Nanobody against a Paenibacillaceae HxlR-type domain: design rounds and contacts

Target, HTH hxlR-type domain-containing protein from Paenibacillaceae: MLMKKRASTVCPIVYALDIWGDPWSLVILRDVLIHNKRHYREFLASREQISTNILSARLQSLVEAGILVKIEGESNRAQTMYRPTQKALDLFPVVFAIMHWGLKYNPNTDMSIPIMQELTTNEKGLEHRLLSNFDDIQS
Starting binder, a nanobody (VHH): QVQLVESGGGLVQPGGSLRLSCAASRSLDDFRAMGWYRQAPGKERESVASHLINNGTFYADSVKGRFTISRDNAKNTVYLQMNSLKPEDTAVYYCTTTDFRSGDQSWGQGTQVTVSS

Modelled complex:
Amino acid sequence: MLMKKRASTVCPIVYALDIWGDPWSLVILRDVLIHNKRHYREFLASREQISTNILSARLQSLVEAGILVKIEGESNRAQTMYRPTQKALDLFPVVFAIMHWGLKYNPNTDMSIPIMQELTTNEKGLEHRLLSNFDDIQS
Amino acid sequence: QVQLVESGGGLVQPGGSLRLSCAASRSLDDFRAMGWYRQAPGKERESVASHLINNGTFYADSVKGRFTISRDNAKNTVYLQMNSLKPEDTAVYYCTTTDFRSGDQSWGQGTQVTVSS
Repeated sequence: MLMKKRASTVCPIVYALDIWGDPWSLVILRDVLIHNKRHYREFLASREQISTNILSARLQSLVEAGILVKIEGESNRAQTMYRPTQKALDLFPVVFAIMHWGLKYNPNTDMSIPIMQELTTNEKGLEHRLLSNFDDIQS
Repeated sequence: QVQLVESGGGLVQPGGSLRLSCAASRSLDDFRAMGWYRQAPGKERESVASHLINNGTFYADSVKGRFTISRDNAKNTVYLQMNSLKPEDTAVYYCTTTDFRSGDQSWGQGTQVTVSS
């Protein structure tokens, strides 16, 4: 459960931190935007090994903030779907900036991974390709 | 605002070698990637080899094992050692950079490499 939000802030950094500034929210956003994950079970299978209680709380918080939309359907939680909103898609440049910083300073970075090569050589092309997974949202 | 100075092209026989150089007007640590594209007559530009951030490298399949990219940080220079050259390697070779902060690409003027007997 996230800490209680401030009633109001004029600082855009603090505003953003209060919504998605914790490590698990950022991992979920990476999984949605970069890996096109949508089902609860896909988020739970993340290699960072998020617990069910943290995952459920973070997904709910992102829905309440208008970042994700929960798609109601079957009663099976594992099949529950989440889709990004335009507010989430506007986070592509932010996620890429985080990745560029990590690529530069983390000595354990594996630059043989194709998406890391695409990001370093053609970020605009990568973003365009990834955005195409969400064409039904951008209109 | 990146100036790139390319050198090292020329005419060579099949099986020969050439070394391309590209000196940048800024520190190589300012780039996500720096390397070469090539364009043969009537063909589209293709990526050849790049030195990537955090000592990563990229090589096109057609040049793996024959071409080696390296850098000299003190001279802000990237080198492409091209060995076992084939007629298919004939092209104009363009040095390129990708800026770390903006992602903008810059291009050199190009240098001709011709491989023929």

HxlR-type proteins are a family of bacterial DNA-binding transcription regulators. Residues here are numbered sequentially along each chain as shown, so binder positions may differ from standard antibody numbering. The structures and the binding outcomes below are both computed; nothing has been measured.

The site combines two helical stretches of the target, around H100 to K104 and Q117 to E123, with the loop between them, N106 to S112. It offers a positive charge at K104, a negative one at E123, an aromatic and polar surface at H100, a greasy side chain at M111, and exposed loop backbone that can take part in hydrogen bonds.

The starting binder meets this site with all three CDRs. In CDR1, R32 forms a salt bridge with target E123, hydrogen-bonds to H100 and lies against H100 and T120, while the backbone of D29 hydrogen-bonds to K104. In CDR2, L52 rests on M111, I53 covers K104 and M111, and the N54 side chain hydrogen-bonds to the backbone of L103 and N106. In CDR3, F100 lies against H100 and K104. Each round tests its replacements on the incumbent, the best design so far.

Round 1. Introduced into the incumbent, L52W/F100Y produces a large predicted loss in binding to the target, so the incumbent stays. L52, in CDR2, rests on target M111, and F100, in CDR3, covers H100 and K104. With both replaced, the model no longer places either residue reliably. Tryptophan is much bulkier than leucine and may not fit the space beside M111, but the pair does not show which replacement does the harm.

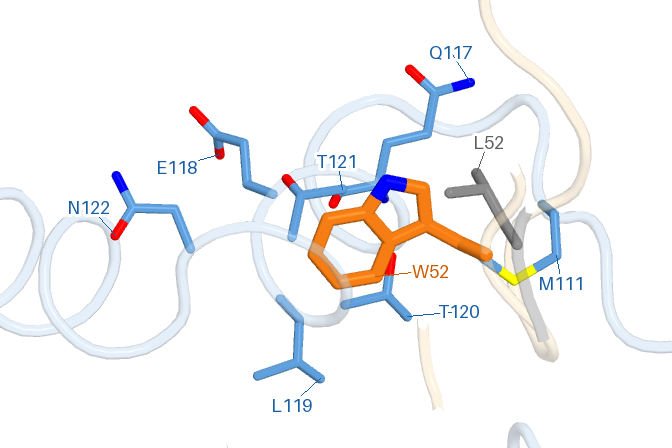
Close-up of L52W laid onto the earlier design's pose, near target M111, Q117 and T120; old side chain gray, new one orange, target residues blue. Each close-up shows one of several predicted models, with close polar atoms joined by dashes; the text counts only contacts that most of the models share.

Round 2. Entry for the R32T/F100Q variant of this binder. Verdict: a far weaker binder, by prediction, and the incumbent is kept. R32, in CDR1, holds target E123 through a salt bridge and also engages H100 and T120; F100 covers H100 and K104. Neither new residue has a dependable position in the model. Threonine has no charge to pair with E123, and glutamine gives up the aromatic ring, so either loss could plausibly contribute.

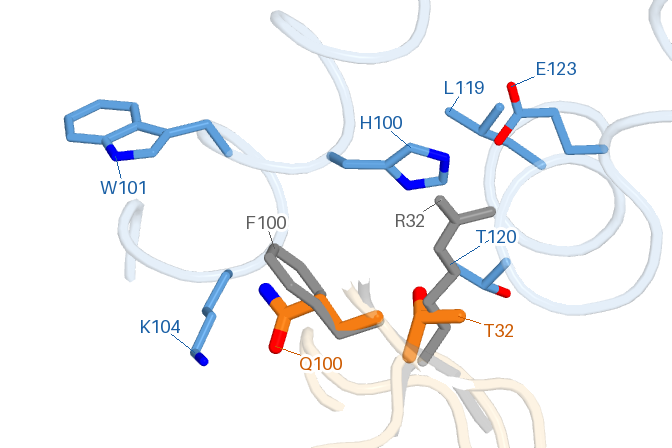
Close-up of R32T/F100Q laid onto the earlier design's pose, near target H100, K104, T120 and E123.

Round 3. Bottom line on G56Q: much poorer predicted binding, and the incumbent stands. G56 sits in CDR2 and only grazes target M111, so there is little contact to lose. The model finds no reliable placement for the glutamine. A long side chain where there was none may crowd the loop, though the contacts do not establish this.

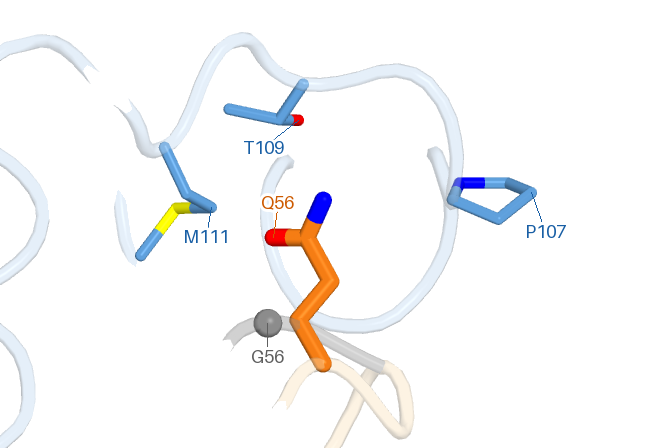
Close-up of G56Q, near target P107, T109 and M111.

Round 4. Introduced into the incumbent, A33L/N54H produces a large predicted loss in binding to the target, and neither replacement is carried forward. A33, in CDR1, lightly brushes target T120 and T121, while the N54 side chain hydrogen-bonds to the backbone of L103 and N106. Both contacts become unresolved. Leucine and histidine are each larger than the residue they replace, so crowding is a reasonable guess, but the two effects cannot be separated.

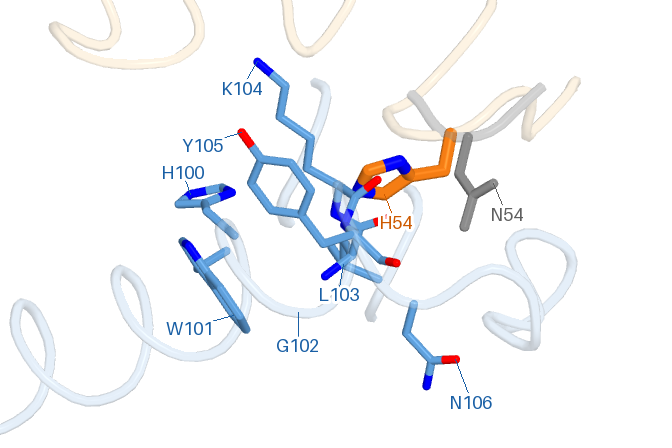
Close-up of N54H laid onto the earlier design's pose, near target L103, K104 and N106.

Round 5. Entry for the D29Q variant of this binder. Verdict: an equivalent binder, as predicted, so the incumbent is left unchanged. D29, in CDR1, reaches target K104 through its backbone, and Q29 makes the same backbone hydrogen bond. Because the side chain is not part of that contact, exchanging it probably matters little.

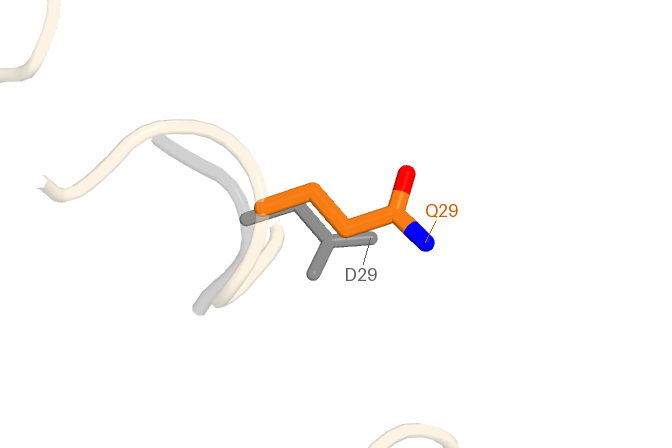
Close-up of D29Q; no target residue is close enough to be drawn.

Round 6. Bottom line on R32I/F100V: much poorer predicted binding, with the incumbent retained. The same two positions change as in round 2, this time to greasy side chains. R32's salt bridge to target E123 and F100's cover over H100 and K104 both give way to uncertain placements. Isoleucine cannot pair with a negative charge, and valine is smaller than phenylalanine and not aromatic. Once more, the joint change leaves the blame undivided.

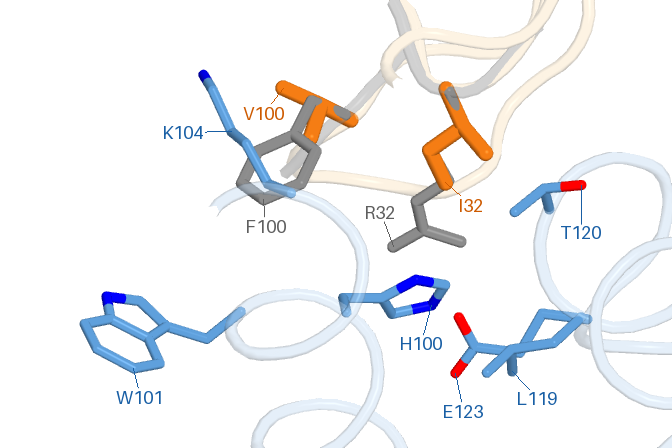
Close-up of R32I/F100V laid onto the earlier design's pose, near target H100, K104, T120 and E123.

Round 7. Introduced into the incumbent, I53Y produces a predicted gain in binding to the target and becomes part of the new incumbent. I53, in the middle of CDR2, covers only target K104 and M111. Y53 keeps both, adds L103 and T120, and hydrogen-bonds to H100. Nearby, the N54 side chain exchanges its hydrogen bonds to the backbone of L103 and N106 for ones to P107 and T109, and R32 moves off T120. The likely advantage is that tyrosine offers a broad ring and a polar hydroxyl, whereas isoleucine can only make greasy contact.

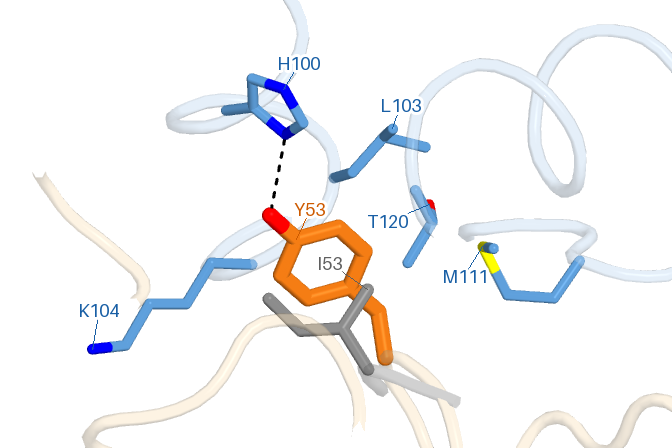
Close-up of I53Y, near target H100, L103, K104, M111 and T120.

Round 8. Entry for the G56Q/F58I variant of this binder. Verdict: a far weaker binder, by prediction, so Y53 is kept without these additions. Both positions lie in CDR2; G56 grazes target M111 and F58 grazes Q117. Neither replacement settles into a trustworthy position. G56Q also does badly alone in round 3, on the earlier incumbent, so it may be the main problem here, but this pair cannot prove it.

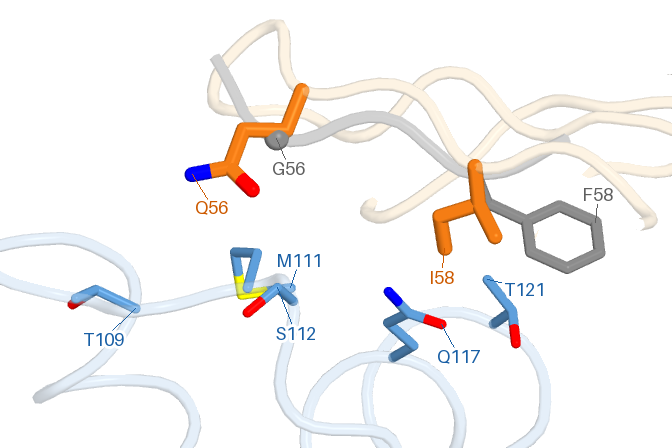
Close-up of G56Q/F58I, near target T109, M111 and Q117.

Round 9. Bottom line on F58I/F100Y: improved predicted binding, and both replacements join the incumbent. In CDR2, F58 only skims target Q117, while I58 rests firmly against it. In CDR3, Y100 keeps F100's contact with H100 and K104 and adds a side-chain hydrogen bond to the backbone of W101. Tyrosine preserves the aromatic ring while adding a polar group, which suits this mixed surface. How much of the gain belongs to each replacement is unknown.

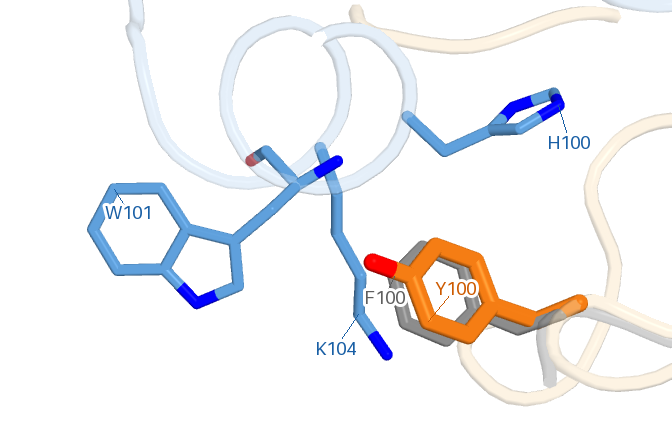
Close-up of F100Y, near target H100, W101 and K104.

Round 10. Introduced into the incumbent, G56Q/T98V produces a predicted gain in binding to the target, and both replacements are carried forward. Q56 now lies against target M111, and its side chain hydrogen-bonds to the backbone of T109 and M111, where G56 made only slight contact. In CDR3, V98 touches T120 and T121 lightly, much as T98 touched T120. The D29 backbone hydrogen bond to K104 and L52's contact with T120 are lost. Glutamine's polar end suits exposed backbone, so Q56 is the more visible contributor, though T98V is never tested separately. Why glutamine is tolerated here and not in rounds 3 and 8 is unclear; the surrounding residues have changed.

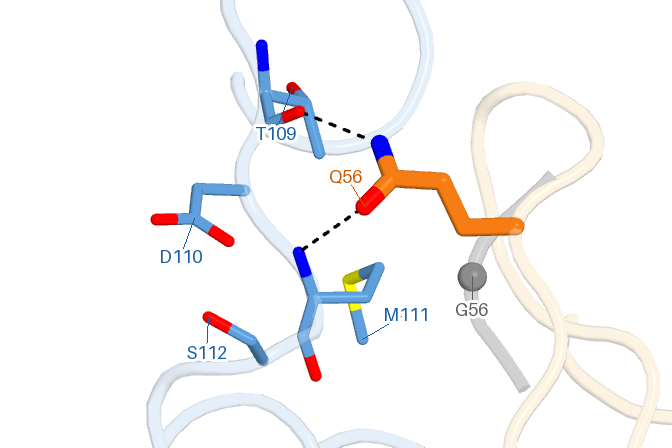
Close-up of G56Q, near target T109, D110, M111 and S112.

Round 11. Entry for the N54V variant of this binder. Verdict: a far weaker binder, as predicted, and the incumbent remains. In the incumbent, the N54 side chain hydrogen-bonds to the backbone of target P107 and rests against T109. V54 has no lasting contact with the target, Y53 comes away from M111, and Q56 loses its hydrogen bond to the M111 backbone. D29 and L52 regain their earlier contacts with K104 and T120, without rescuing the prediction. Valine's greasy side chain cannot hydrogen-bond, which probably suits this polar loop poorly.

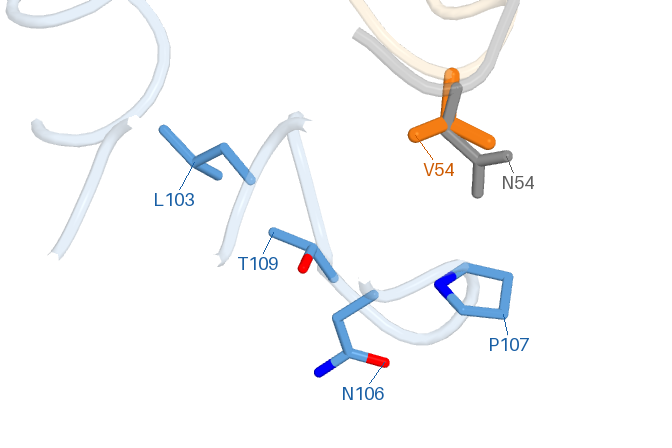
Close-up of N54V, near target L103, N106, P107 and T109.

Round 12. Bottom line on L52I/Q56K: much poorer predicted binding, so L52 and Q56 stay. I52 still rests on target M111 and also reaches T120. K56 keeps contact with M111 but loses both of Q56's hydrogen bonds to the loop backbone, and N54 loses its contacts with P107 and T109. The backbone of D29 again bonds to K104. The lost polar contacts make lysine the likelier weakness, but L52I is not cleared by this result.

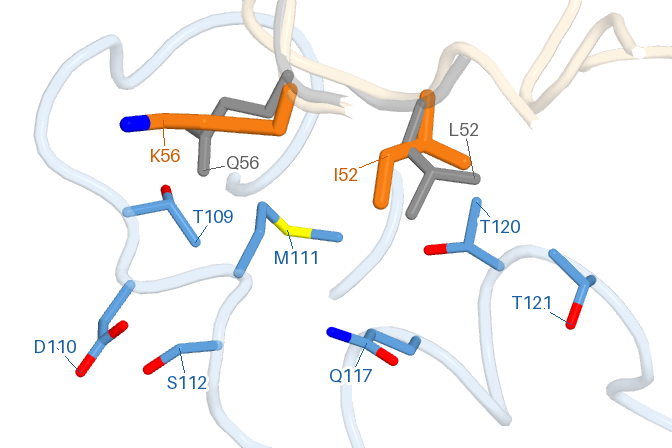
Close-up of L52I/Q56K, near target T109, M111, Q117 and T120.

Round 13. Introduced into the incumbent, L52I/Y53R produces a large predicted loss in binding to the target, and the incumbent is unchanged. L52 rests on target M111; Y53 hydrogen-bonds to H100 and spreads over L103, K104, M111 and T120. The model cannot place either replacement with confidence. Arginine brings a positive charge towards K104, which is also positive, so repulsion is a plausible cause, with L52I's share unresolved.

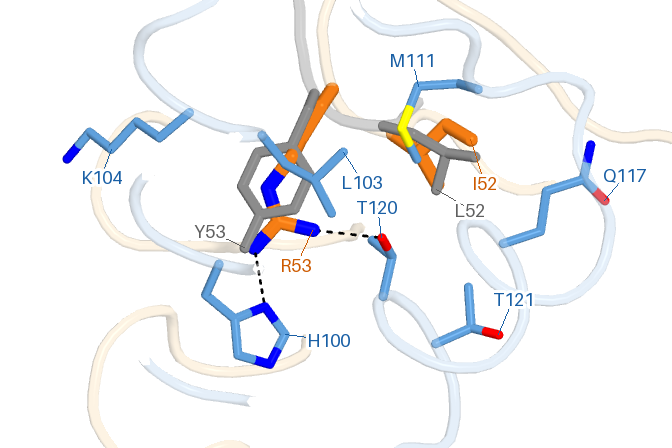
Close-up of L52I/Y53R, near target H100, K104, M111 and T120.

Round 14. Entry for the Y53H/Y100Q variant of this binder. Verdict: a far weaker binder, by prediction, and both tyrosines stay. H53 still covers target L103, K104 and M111 but loses the hydrogen bond to H100 and the contact with T120. Q100 keeps K104 and lets go of H100. R32 returns to T120, and N54 gains a hydrogen bond to the N106 backbone while leaving T109. Both replacements are smaller than tyrosine and cover less of the target, which may explain the drop, though not how it divides between them.

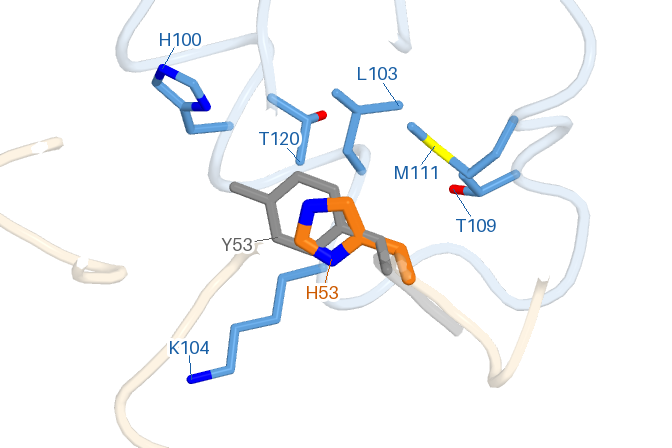
Close-up of Y53H, near target H100, L103, K104, M111 and T120.

Round 15. Bottom line on Y53R: much poorer predicted binding, with Y53 retained. This time arginine is tested alone. R53 still lies over target L103, K104 and M111, but it loses H100 and T120 and sets its positive charge close to that of K104. N54 shifts too, gaining contacts with N106 and P107 and losing T109. Like charges repel, and that probably outweighs the contact that survives.

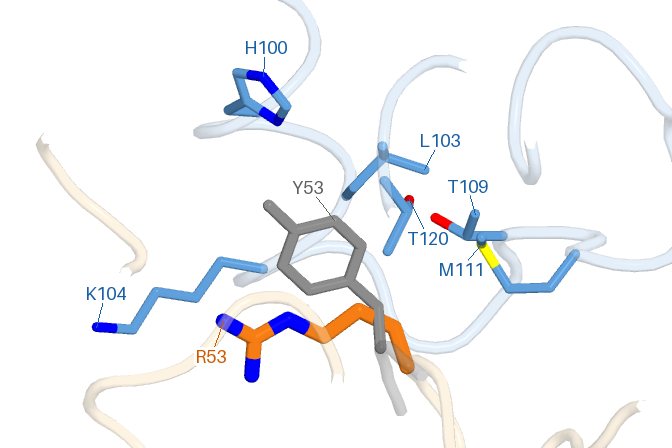
Close-up of Y53R, near target H100, L103, K104, M111 and T120.

Round 16. Introduced into the incumbent, N54S produces no net change in predicted binding to the target, so the incumbent keeps N54. S54 stays against target T109 but loses the side-chain hydrogen bond to the P107 backbone. That bond alone therefore seems not to be decisive. Serine is small and polar like asparagine, which may be why it is tolerated where valine is not.

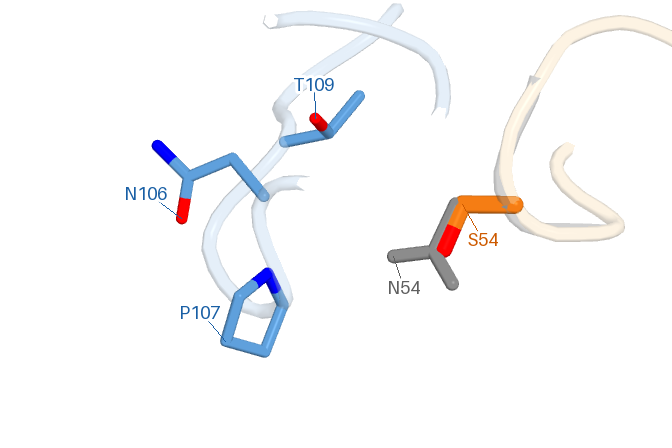
Close-up of N54S, near target N106, P107 and T109.

The best design is therefore the incumbent from round 10, carrying I53Y/G56Q/F58I/T98V/F100Y. It is predicted to bind far better than the starting binder, with moderate confidence in its modelled interface. Whether it binds in reality is unknown.

Final binder: QVQLVESGGGLVQPGGSLRLSCAASRSLDDFRAMGWYRQAPGKERESVASHLYNNQTIYADSVKGRFTISRDNAKNTVYLQMNSLKPEDTAVYYCTTVDYRSGDQSWGQGTQVTVSS

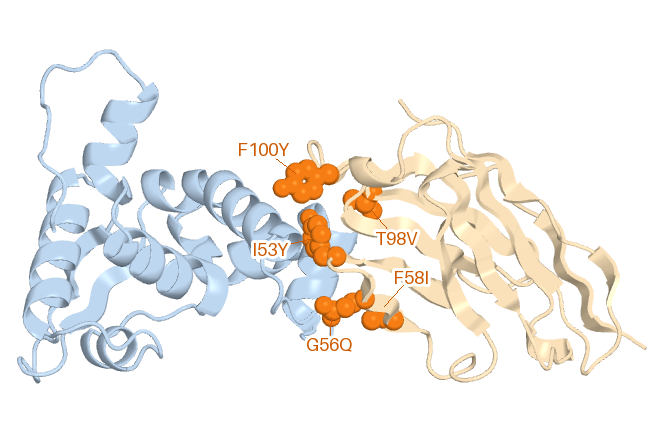
The whole final complex, target pale blue and binder pale orange, with the side chains that differ from the start shown as orange spheres.

What this target wants from a binder, as far as the predictions go, is an aromatic and polar centre with a matched charge at the edge. Position 53 is the clearest case. The predictions favor tyrosine, which covers L103, K104, M111 and T120 and hydrogen-bonds to H100. Isoleucine does less, and arginine, tested alone, is much worse beside the positive K104. Histidine also falls short, but only in company with Y100Q.

Position 100 appears to want an aromatic ring against H100 and K104. Phenylalanine serves, and tyrosine is part of a winning pair; glutamine and valine appear only in losing pairs. At position 32, arginine is the sensible choice because it pairs with E123, though its replacements are never tested without a change at 100.

Along the loop from N106 to M111, the predictions favor modest polar side chains. Position 54 accepts asparagine or serine but not valine, while histidine is tested only beside A33L. Position 56 favors glutamine once the neighbouring residues have changed, but not in the earlier backgrounds; lysine there loses the backbone hydrogen bonds, in a pair that fares badly. Leucine at 52 is best left on M111, since both tryptophan and isoleucine appear only in losing combinations. Isoleucine at 58 fits against Q117 in the final design, and the side chain at 29 seems to matter little.

The main things to avoid are added positive charge near K104, a greasy side chain at position 54, and the loss of aromatic cover over H100. A replacement that fails in one background may also merit another trial after its neighbours change, as position 56 shows.